Designing an antibody against an aminotransferase domain

The target is an aminotransferase class I/class II large domain-containing protein from a Dehalococcoidia bacterium, and the sequence may represent just one domain.

Target sequence: MMEKFRIRRKIVHEGLNSIEGIDCRLPLGAFYAFPNISGTGLTSSEFAGKAFDEYGVALLSGTAFGKYGDNYIRISFANSEDNLSLAIDRLSKMIKDLH

The site is mostly loops, including Tyr32, Leu60 to Phe65 and Arg74, bordered by helical residues such as Phe52. The binder is an antibody Fv whose residues are labelled VH or VL and numbered sequentially along each chain.

Starting design: VH: QVQLQQSGPGLVKPSGTLSLTCAVSGASISDGIPWSWVRQSPGRGLEWIGGIAGGGEPAYSPSLKSRVTMSVDQPKNQFSLHLTSVTAADTAVYYCARFGLGFDYWGQGTLVTVSS VL: DIQLTQSPSSLSVSVGDRVTITCRASQAIYYELAWYQQKPGKAPKLLLYAAAFLQSGVPSRFSGSGSGTDFTLTISSLQPEDFATYYCQHSIYGIFFGGGTKVEIK

Backbone model:
Amino acid sequence: MMEKFRIRRKIVHEGLNSIEGIDCRLPLGAFYAFPNISGTGLTSSEFAGKAFDEYGVALLSGTAFGKYGDNYIRISFANSEDNLSLAIDRLSKMIKDLH
Amino acid sequence: QVQLQQSGPGLVKPSGTLSLTCAVSGASISDGIPWSWVRQSPGRGLEWIGGIAGGGEPAYSPSLKSRVTMSVDQPKNQFSLHLTSVTAADTAVYYCARFGLGFDYWGQGTLVTVSS
Amino acid sequence: DIQLTQSPSSLSVSVGDRVTITCRASQAIYYELAWYQQKPGKAPKLLLYAAAFLQSGVPSRFSGSGSGTDFTLTISSLQPEDFATYYCQHSIYGIFFGGGTKVEIK
């Protein structure tokens, strides 16, 4: 139980930070993370929409508080290790395809 | 383990200022997760008032922006709501809440009545 | 601003019934929808986030579906503690709640 959480956290934290333009703090005890995606050149809504529509990755935008959240997305760990790794791979491909 | 405890007066005169405080235990208000005020009334339902974003910036509902301010008392681990120029339309139950992937922790609620 | 319309506004049901509540957004909100349960005199309680993900501690009889504009909360077999009002909420460039659906004993 705790071991699976630690593995999922590592996959998400290290995976997101390996992607150009994404900076993710280590998640603090919750089943979710709030990476900064400002370095990608996309707004939060553009990132979330493109991830879903074109790469099949469902994640939440940071736009609840208006434009202050345009640099962030919200990601849940509530998924299998394989699915989290696949999502990271798809997001990496998405960012590479922008260039 | 996260608990939100509200305090403040439940009766406010018209044209006065509504002031409420939310004391947080089990988490730091500076932890990067947004903290909000939400109100509920029979005529308006649940309505987001505003919040403190993860970086400490306030954000306010456009419909209330001209009358609302929020503040943080970091040493006391508290955040507060001030709503000015109140009318009977501001009578509601006011909640503080934390916004993670949704509003996962809520205060107990405070009924504020605007009446002379 | 993206409006949320819940239906029905109320329903009368019996313990054991399957309950379905809908929430419709006036524009696409992807998966950015949460569901809450509220009992009289209490704060709302988060049931689901991101349309279909159960919050910790929520019984598996609660499920959510939908994406885009049309969303559904389902209670597979209603229990006595499930009589309450249910709200949907989206978080796209602002925070907005539906009008609520009151689930009452028949």
């Amino acid at each position: 139980m705790m071991e699976k959480f630690r593995i999922r956290r590592k996959i998400v934290h290290e995976g997101l930070n390996s992607i150009e333009g994404i900076d993710c703090r280590l998640p603090l005890g919750a089943f979710y993370a709030f990476p900064n995606i400002s370095g990608t050149g996309l707004t939060s809504s553009e990132f979330a929409g493109k991830a879903f529509d074109e790469y099949g990755v469902a994640l939440l935008s940071g736009t609840a508080f208006g434009k202050y959240g345009d640099n962030y997305i919200r990601i849940s760990f509530a998924n299998s290790e394989d699915n989290l790794s696949l999502a990271i791979d798809r997001l990496s491909k998405m960012i590479k395809d922008l260039h | 383990q996260v608990q939100l405890q509200q305090s403040g007066p439940g009766l406010v005169k018209p044209s006065g200022t509504l002031s409420l405080t939310c004391a947080v235990s089990g988490a730091s208000i500076s932890d990067g997760i947004p903290w909000s005020w939400v109100r509920q009334s029979p005529g308006r339902g649940l309505e987001w008032i505003g919040g403190i974003a993860g970086g400490g910036e306030p954000a306010y509902s456009p419909s209330l922006k001209s009358r609302v301010t929020m503040s943080v008392d970091q040493p006391k681990n508290q955040f507060s709501l001030h709503l000015t120029s109140v009318t009977a339309a501001d009578t509601a139950v006011y909640y503080c809440a934390r916004f993670g992937l949704g509003f996962d922790y809520w205060g107990q609620g405070t009924l504020v009545t605007v009446s002379s | 601003d993206i409006q949320l319309t819940q239906s029905p506004s109320s329903l009368s049901v019996s313990v054991g019934d399957r309950v379905t509540i809908t929430c419709r957004a006036s524009q696409a909100i992807y998966y950015e929808l949460a569901w809450y349960q509220q009992k009289p005199g209490k704060a709302p309680k988060l049931l689901l986030y991101a349309a279909a993900f159960l919050q910790s501690g929520v019984p598996s009889r609660f499920s959510g579906s939908g994406s885009g504009t049309d969303f559904t909360l389902t209670i597979s077999s209603l229990q006595p503690e499930d009589f309450a009002t249910y709200y949907c909420q989206h978080s796209i460039y602002g925070i907005f709640f539906g009008g609520g659906t009151k689930v009452e004993i028949k």

All structures and binding outcomes here are computed, not measured. Each trial mutates the baseline, the best design so far.

Is binding impaired by VH Glu57 to Arg? No, it is predicted to be preserved, and the baseline stays. The CDR-H2 glutamate rests against target Tyr68, whereas arginine finds no lasting partner. Tolerance of a charge reversal suggests that charge matters little here.

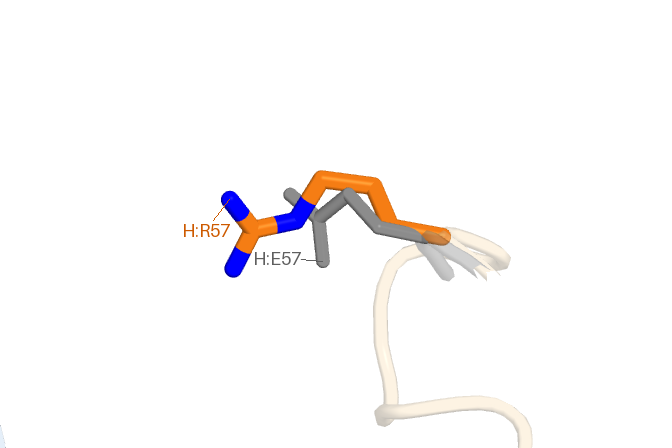
VH Glu57 to Arg, with the old side chain gray, the new one orange, and no target residue near enough to appear in blue. Only one of the repeated predictions is pictured each time, with dashes for its possible hydrogen bonds; a bond that most other predictions lack is treated as absent in the text.

Does VH Gly100 to Met damage binding? It does; predicted binding suffers. This CDR-H3 glycine hydrogen-bonds through its backbone to target Arg74. The mutant cannot be placed reliably, perhaps because methionine is too long for the space.

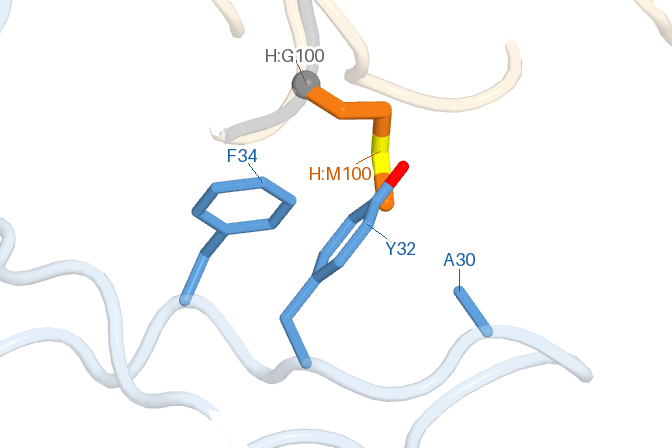
VH Gly100 to Met beside target Ala30, Tyr32 and Phe34.

What is the verdict on VH Glu57 to Arg with VL Ile92 to Trp? Beneficial, by prediction, and both enter the baseline. In CDR-L3, isoleucine only grazes target Ser61 and Thr63, while the broader tryptophan lies against target Ser45. The arginine now meets target Tyr68, but since it was neutral alone, tryptophan probably makes the difference.

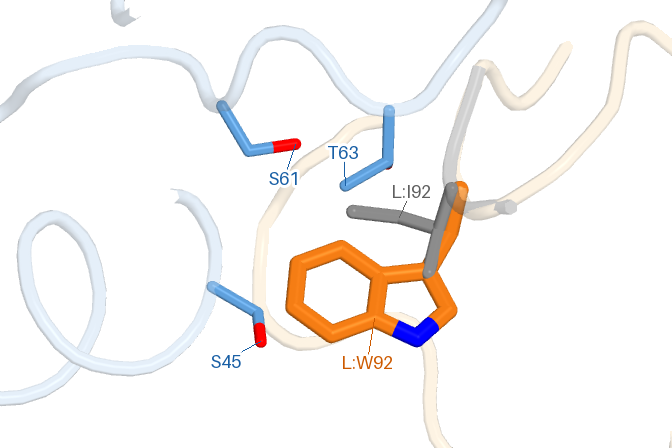
VL Ile92 to Trp beside target Ser45, Ser61 and Thr63.

Suppose VH Ile33 becomes Pro, VL Tyr31 becomes Ile and VL Tyr93 becomes Lys: what happens? Predicted binding improves, and all three are kept. In CDR-H1, proline trades target Ala30 for Phe34 while retaining Tyr32. In CDR-L1, isoleucine stays against target Phe52 but gives up tyrosine's hydrogen bonds. Lysine loses bonds to target Ser45 and Asp70, keeping a backbone bond to Thr63. Better nonpolar fit may outweigh these losses, though this trial singles out no mutation.

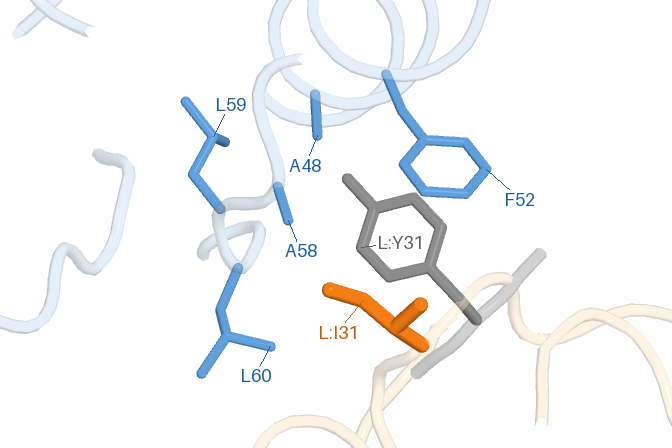
VL Tyr31 to Ile beside target Phe52, Ala58, Leu59 and Leu60.

Would you expect VH Gly51 to Leu with VL Ser56 to Gly to loosen the hold? Yes, the modelled hold loosens greatly, leaving no trustworthy pose. The CDR-H2 glycine skims target Phe65, while the CDR-L2 serine has no regular contact. Leucine may crowd that aromatic ring, but the mutations are not tested separately.

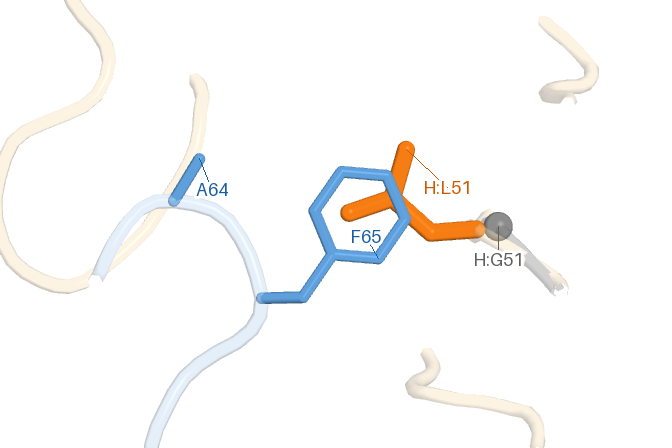
VH Gly51 to Leu beside target Ala64 and Phe65.

How do VH Pro58 to Val and VH Phe99 to Ile affect complex formation? It is predicted to be strongly disfavoured, and the pose becomes uncertain. Proline merely brushes target Tyr68, but the CDR-H3 phenylalanine sits against target Ala64, Phe65 and Arg74. Losing its flat ring, or proline's rigidity, could be responsible.

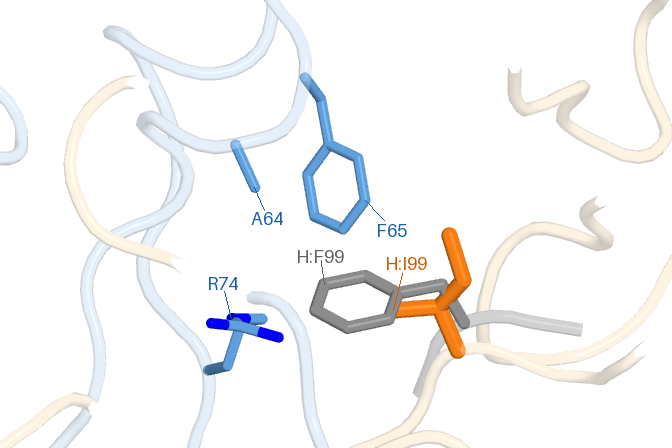
VH Phe99 to Ile beside target Ala64, Phe65 and Arg74.

Is binding impaired by VH Phe99 to Leu, VH Leu101 to Trp and VL Lys93 to Ser? Yes, severely in the prediction, with no dependable pose. The ring at VH 99 is again removed, and bulky tryptophan replaces a leucine fitted among target Tyr32, Leu60, Arg74 and Ser76. Either could disrupt packing. Serine could in principle retain lysine's backbone bond to target Thr63.

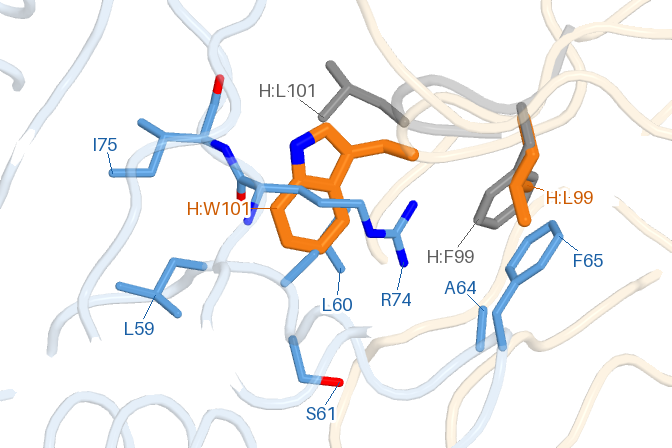
VH Leu101 to Trp and VH Phe99 to Leu beside target Leu60, Phe65 and Arg74.

Does VH Gly100 to Ala damage binding? It doesn't; predicted binding improves, and alanine joins the baseline. The backbone bond to target Arg74 survives, and the added methyl meets target Tyr32, apparently filling a gap too small for methionine. VL Tyr30 also gains a hydrogen bond to target Asp53.

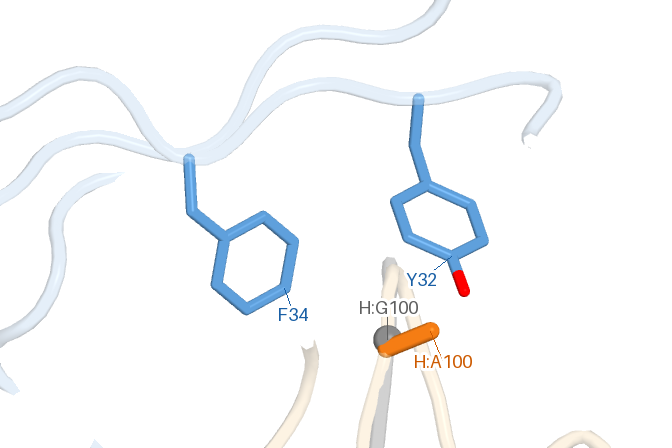
VH Gly100 to Ala beside target Tyr32 and Phe34.

What is the verdict on VH Ala100 to Pro, VL Ile31 to Tyr and VL Glu32 to Ile? Highly detrimental, the prediction says, and no convincing pose emerges. Isoleucine cannot reproduce the CDR-L1 glutamate's salt bridge to target Arg74 or its hydrogen bonds to target Ser61. Proline may also distort CDR-H3, and tyrosine adds bulk near target Phe52, so the cause is unresolved.

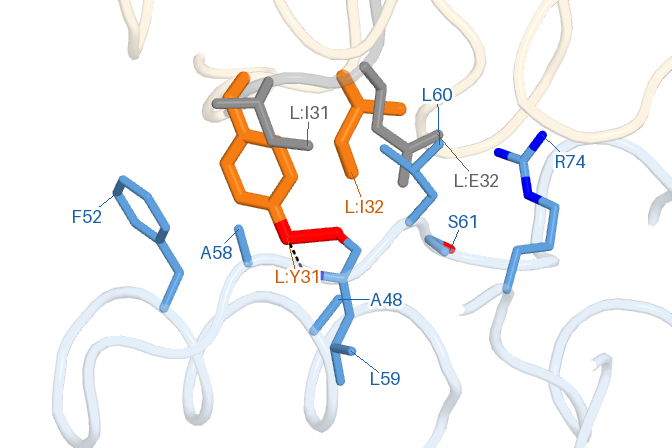
VL Glu32 to Ile and VL Ile31 to Tyr beside target Phe52, Ser61 and Arg74.

What if VH Ala100 becomes Leu? Binding is expected to weaken sharply. Leucine keeps alanine's contacts and reaches target Phe34, but hydrogen bonds from VH Arg98 to target Tyr32 and from VL Tyr30 to target Asp53 disappear. As with methionine, the side chain seems too large, here perhaps shifting the whole interface.

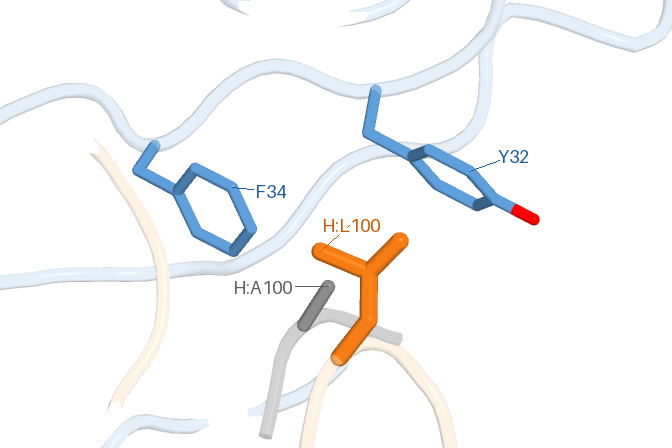
VH Ala100 to Leu beside target Tyr32 and Phe34.

Would VL Tyr49 to Trp, VL Phe53 to Ile and VL Ser91 to Phe loosen the hold? Yes, the predicted hold is far looser and the pose unreliable. The framework tyrosine hydrogen-bonds to target Ser76, the CDR-L3 serine bonds to target Ala64 and Arg74, and the CDR-L2 phenylalanine hardly reaches target Ala78. Replacing two hydroxyl-bearing residues with larger ones plausibly costs both bonds and fit.

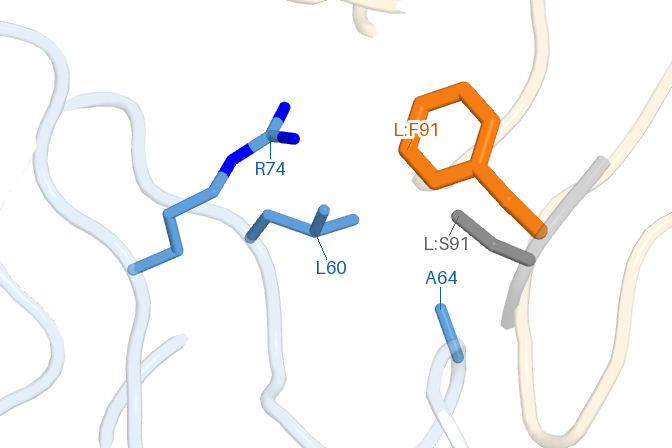
VL Ser91 to Phe beside target Leu60, Ala64 and Arg74.

How does VL Ile31 to Tyr alone affect complex formation? It is predicted to be strongly disfavoured. Where isoleucine lightly touches target Phe52, Ala58, Leu59 and Leu60, tyrosine presses on all four and bonds to the Leu59 backbone. VL Tyr30 loses its packing against target Asp53, but the contacts hardly explain so large a drop.

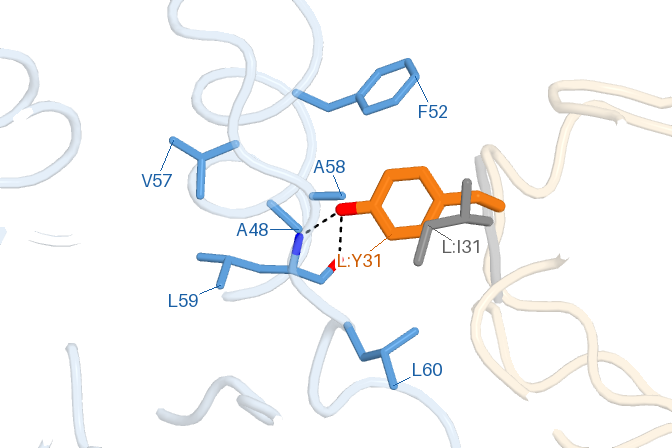
VL Ile31 to Tyr beside target Phe52, Ala58, Leu59 and Leu60.

Is binding impaired by VH Asp31 to Glu with VH Gly32 to Leu? Yes, it is predicted to be impaired. Neither original CDR-H1 residue engages the target consistently. Glutamate now grazes target Leu28 and leucine meets target Phe34 and Tyr72, but VH Phe99 loses target Ala64. New contacts at the edge may disturb the centre.

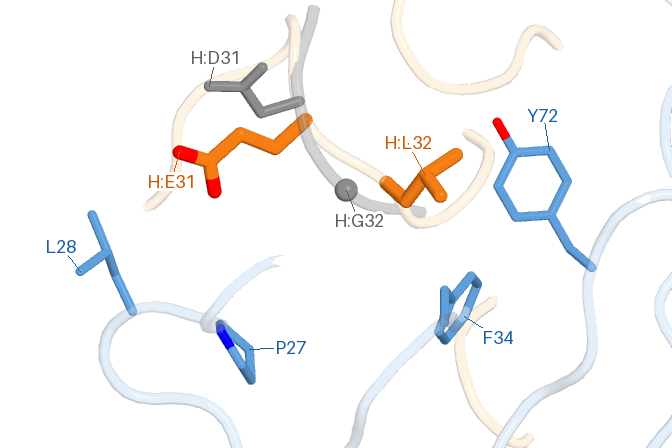
VH Gly32 to Leu and VH Asp31 to Glu beside target Leu28, Phe34 and Tyr72.

Do VH Arg57 to Gly and VL Trp92 to Asp damage binding? They do; computed binding suffers badly. Arginine's packing on target Tyr68 and tryptophan's on target Ser45 and Ser61 give way to glancing contacts. Lost surface coverage is a likely cause, though each mutation's share is unknown.

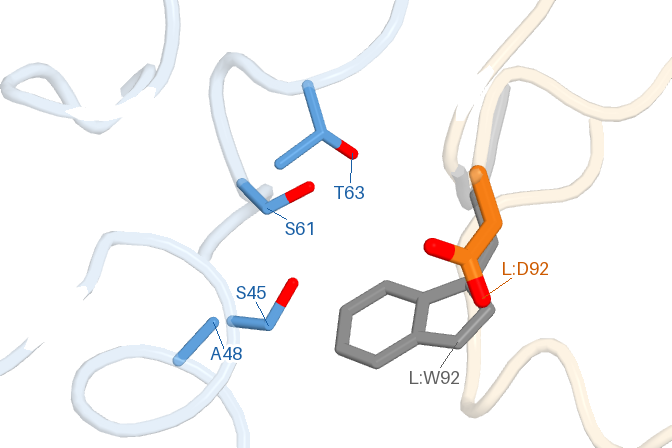
VL Trp92 to Asp beside target Ser45, Ser61 and Thr63.

What is the verdict on VH Pro34 to Ala? Very detrimental, according to the prediction. Both residues lie against target Phe65, so the contacts offer no explanation. Proline's ring may brace CDR-H1 in a way alanine cannot.

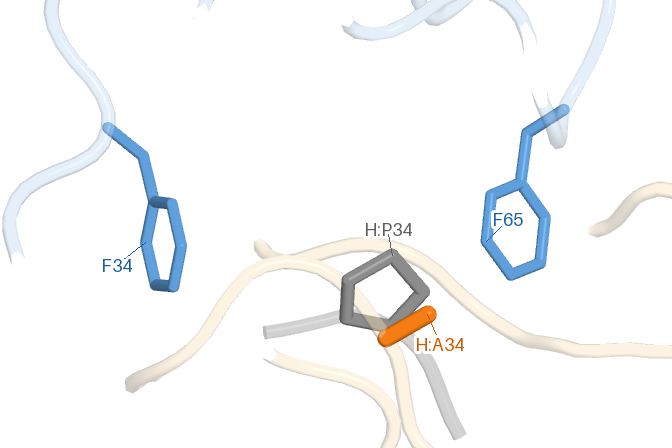
VH Pro34 to Ala beside target Phe34 and Phe65.

Suppose VH Asp31 becomes Glu and VH Gly54 becomes Asp: what happens? Predicted binding improves, and both are kept. Neither position holds a persistent target contact before or after. Loop shape or the added negative charge in CDR-H2 might matter, but the reason is unclear.

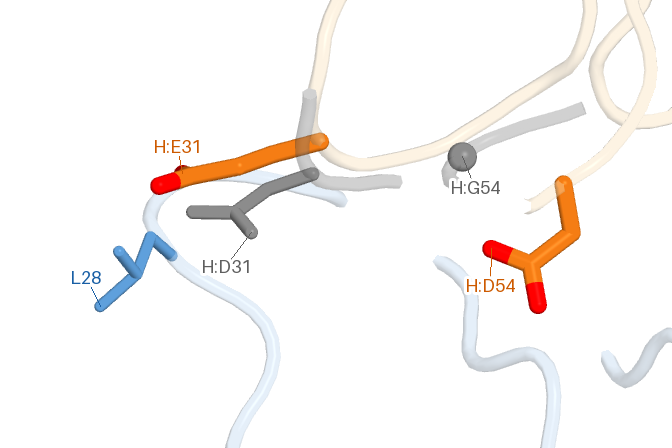
VH Gly54 to Asp and VH Asp31 to Glu with target Leu28.

This last design is the best overall, predicted to bind far better than the start, with a confidently modelled interface. It carries VH Glu31, Pro33, Asp54, Arg57 and Ala100, and VL Ile31, Trp92 and Lys93.

Final design: VH: QVQLQQSGPGLVKPSGTLSLTCAVSGASISEGPPWSWVRQSPGRGLEWIGGIADGGRPAYSPSLKSRVTMSVDQPKNQFSLHLTSVTAADTAVYYCARFALGFDYWGQGTLVTVSS VL: DIQLTQSPSSLSVSVGDRVTITCRASQAIYIELAWYQQKPGKAPKLLLYAAAFLQSGVPSRFSGSGSGTDFTLTISSLQPEDFATYYCQHSWKGIFFGGGTKVEIK

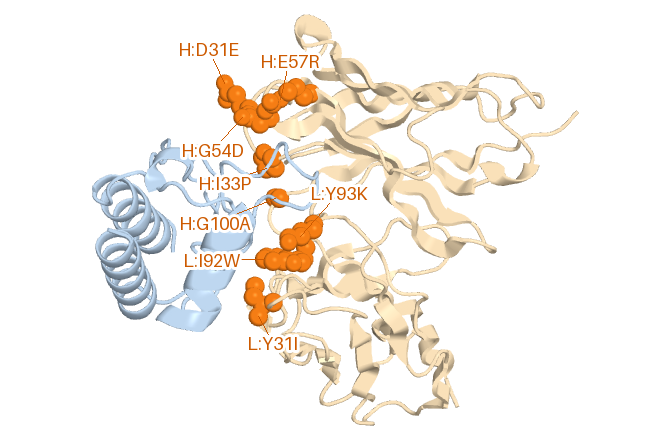
The final complex, with the target pale blue, the binder pale orange and mutated side chains as orange spheres.

What does this target want from a binder? The predictions favour polar partners for target Arg74, supplied by acidic VL Glu32, the small hydroxyl of VL Ser91 and the backbone of VH Ala100, with VL Tyr49 bonding to target Ser76. Around them, aromatic VH Phe99 and rigid VH Pro34 cover target Phe65, aliphatic VH Leu101 meets target Tyr32 and Leu60, and broad VL Trp92 covers target Ser45 and Ser61.

The clearest evidence, from single mutations, favours alanine at VH 100, isoleucine at VL 31 and proline at VH 34. Combined mutations argue less directly against removing the polar partners or shrinking VH Phe99 and VL Trp92. Above all, the predictions discourage extra bulk at VH 100 and VL 31, where more contacts can accompany weaker predicted binding.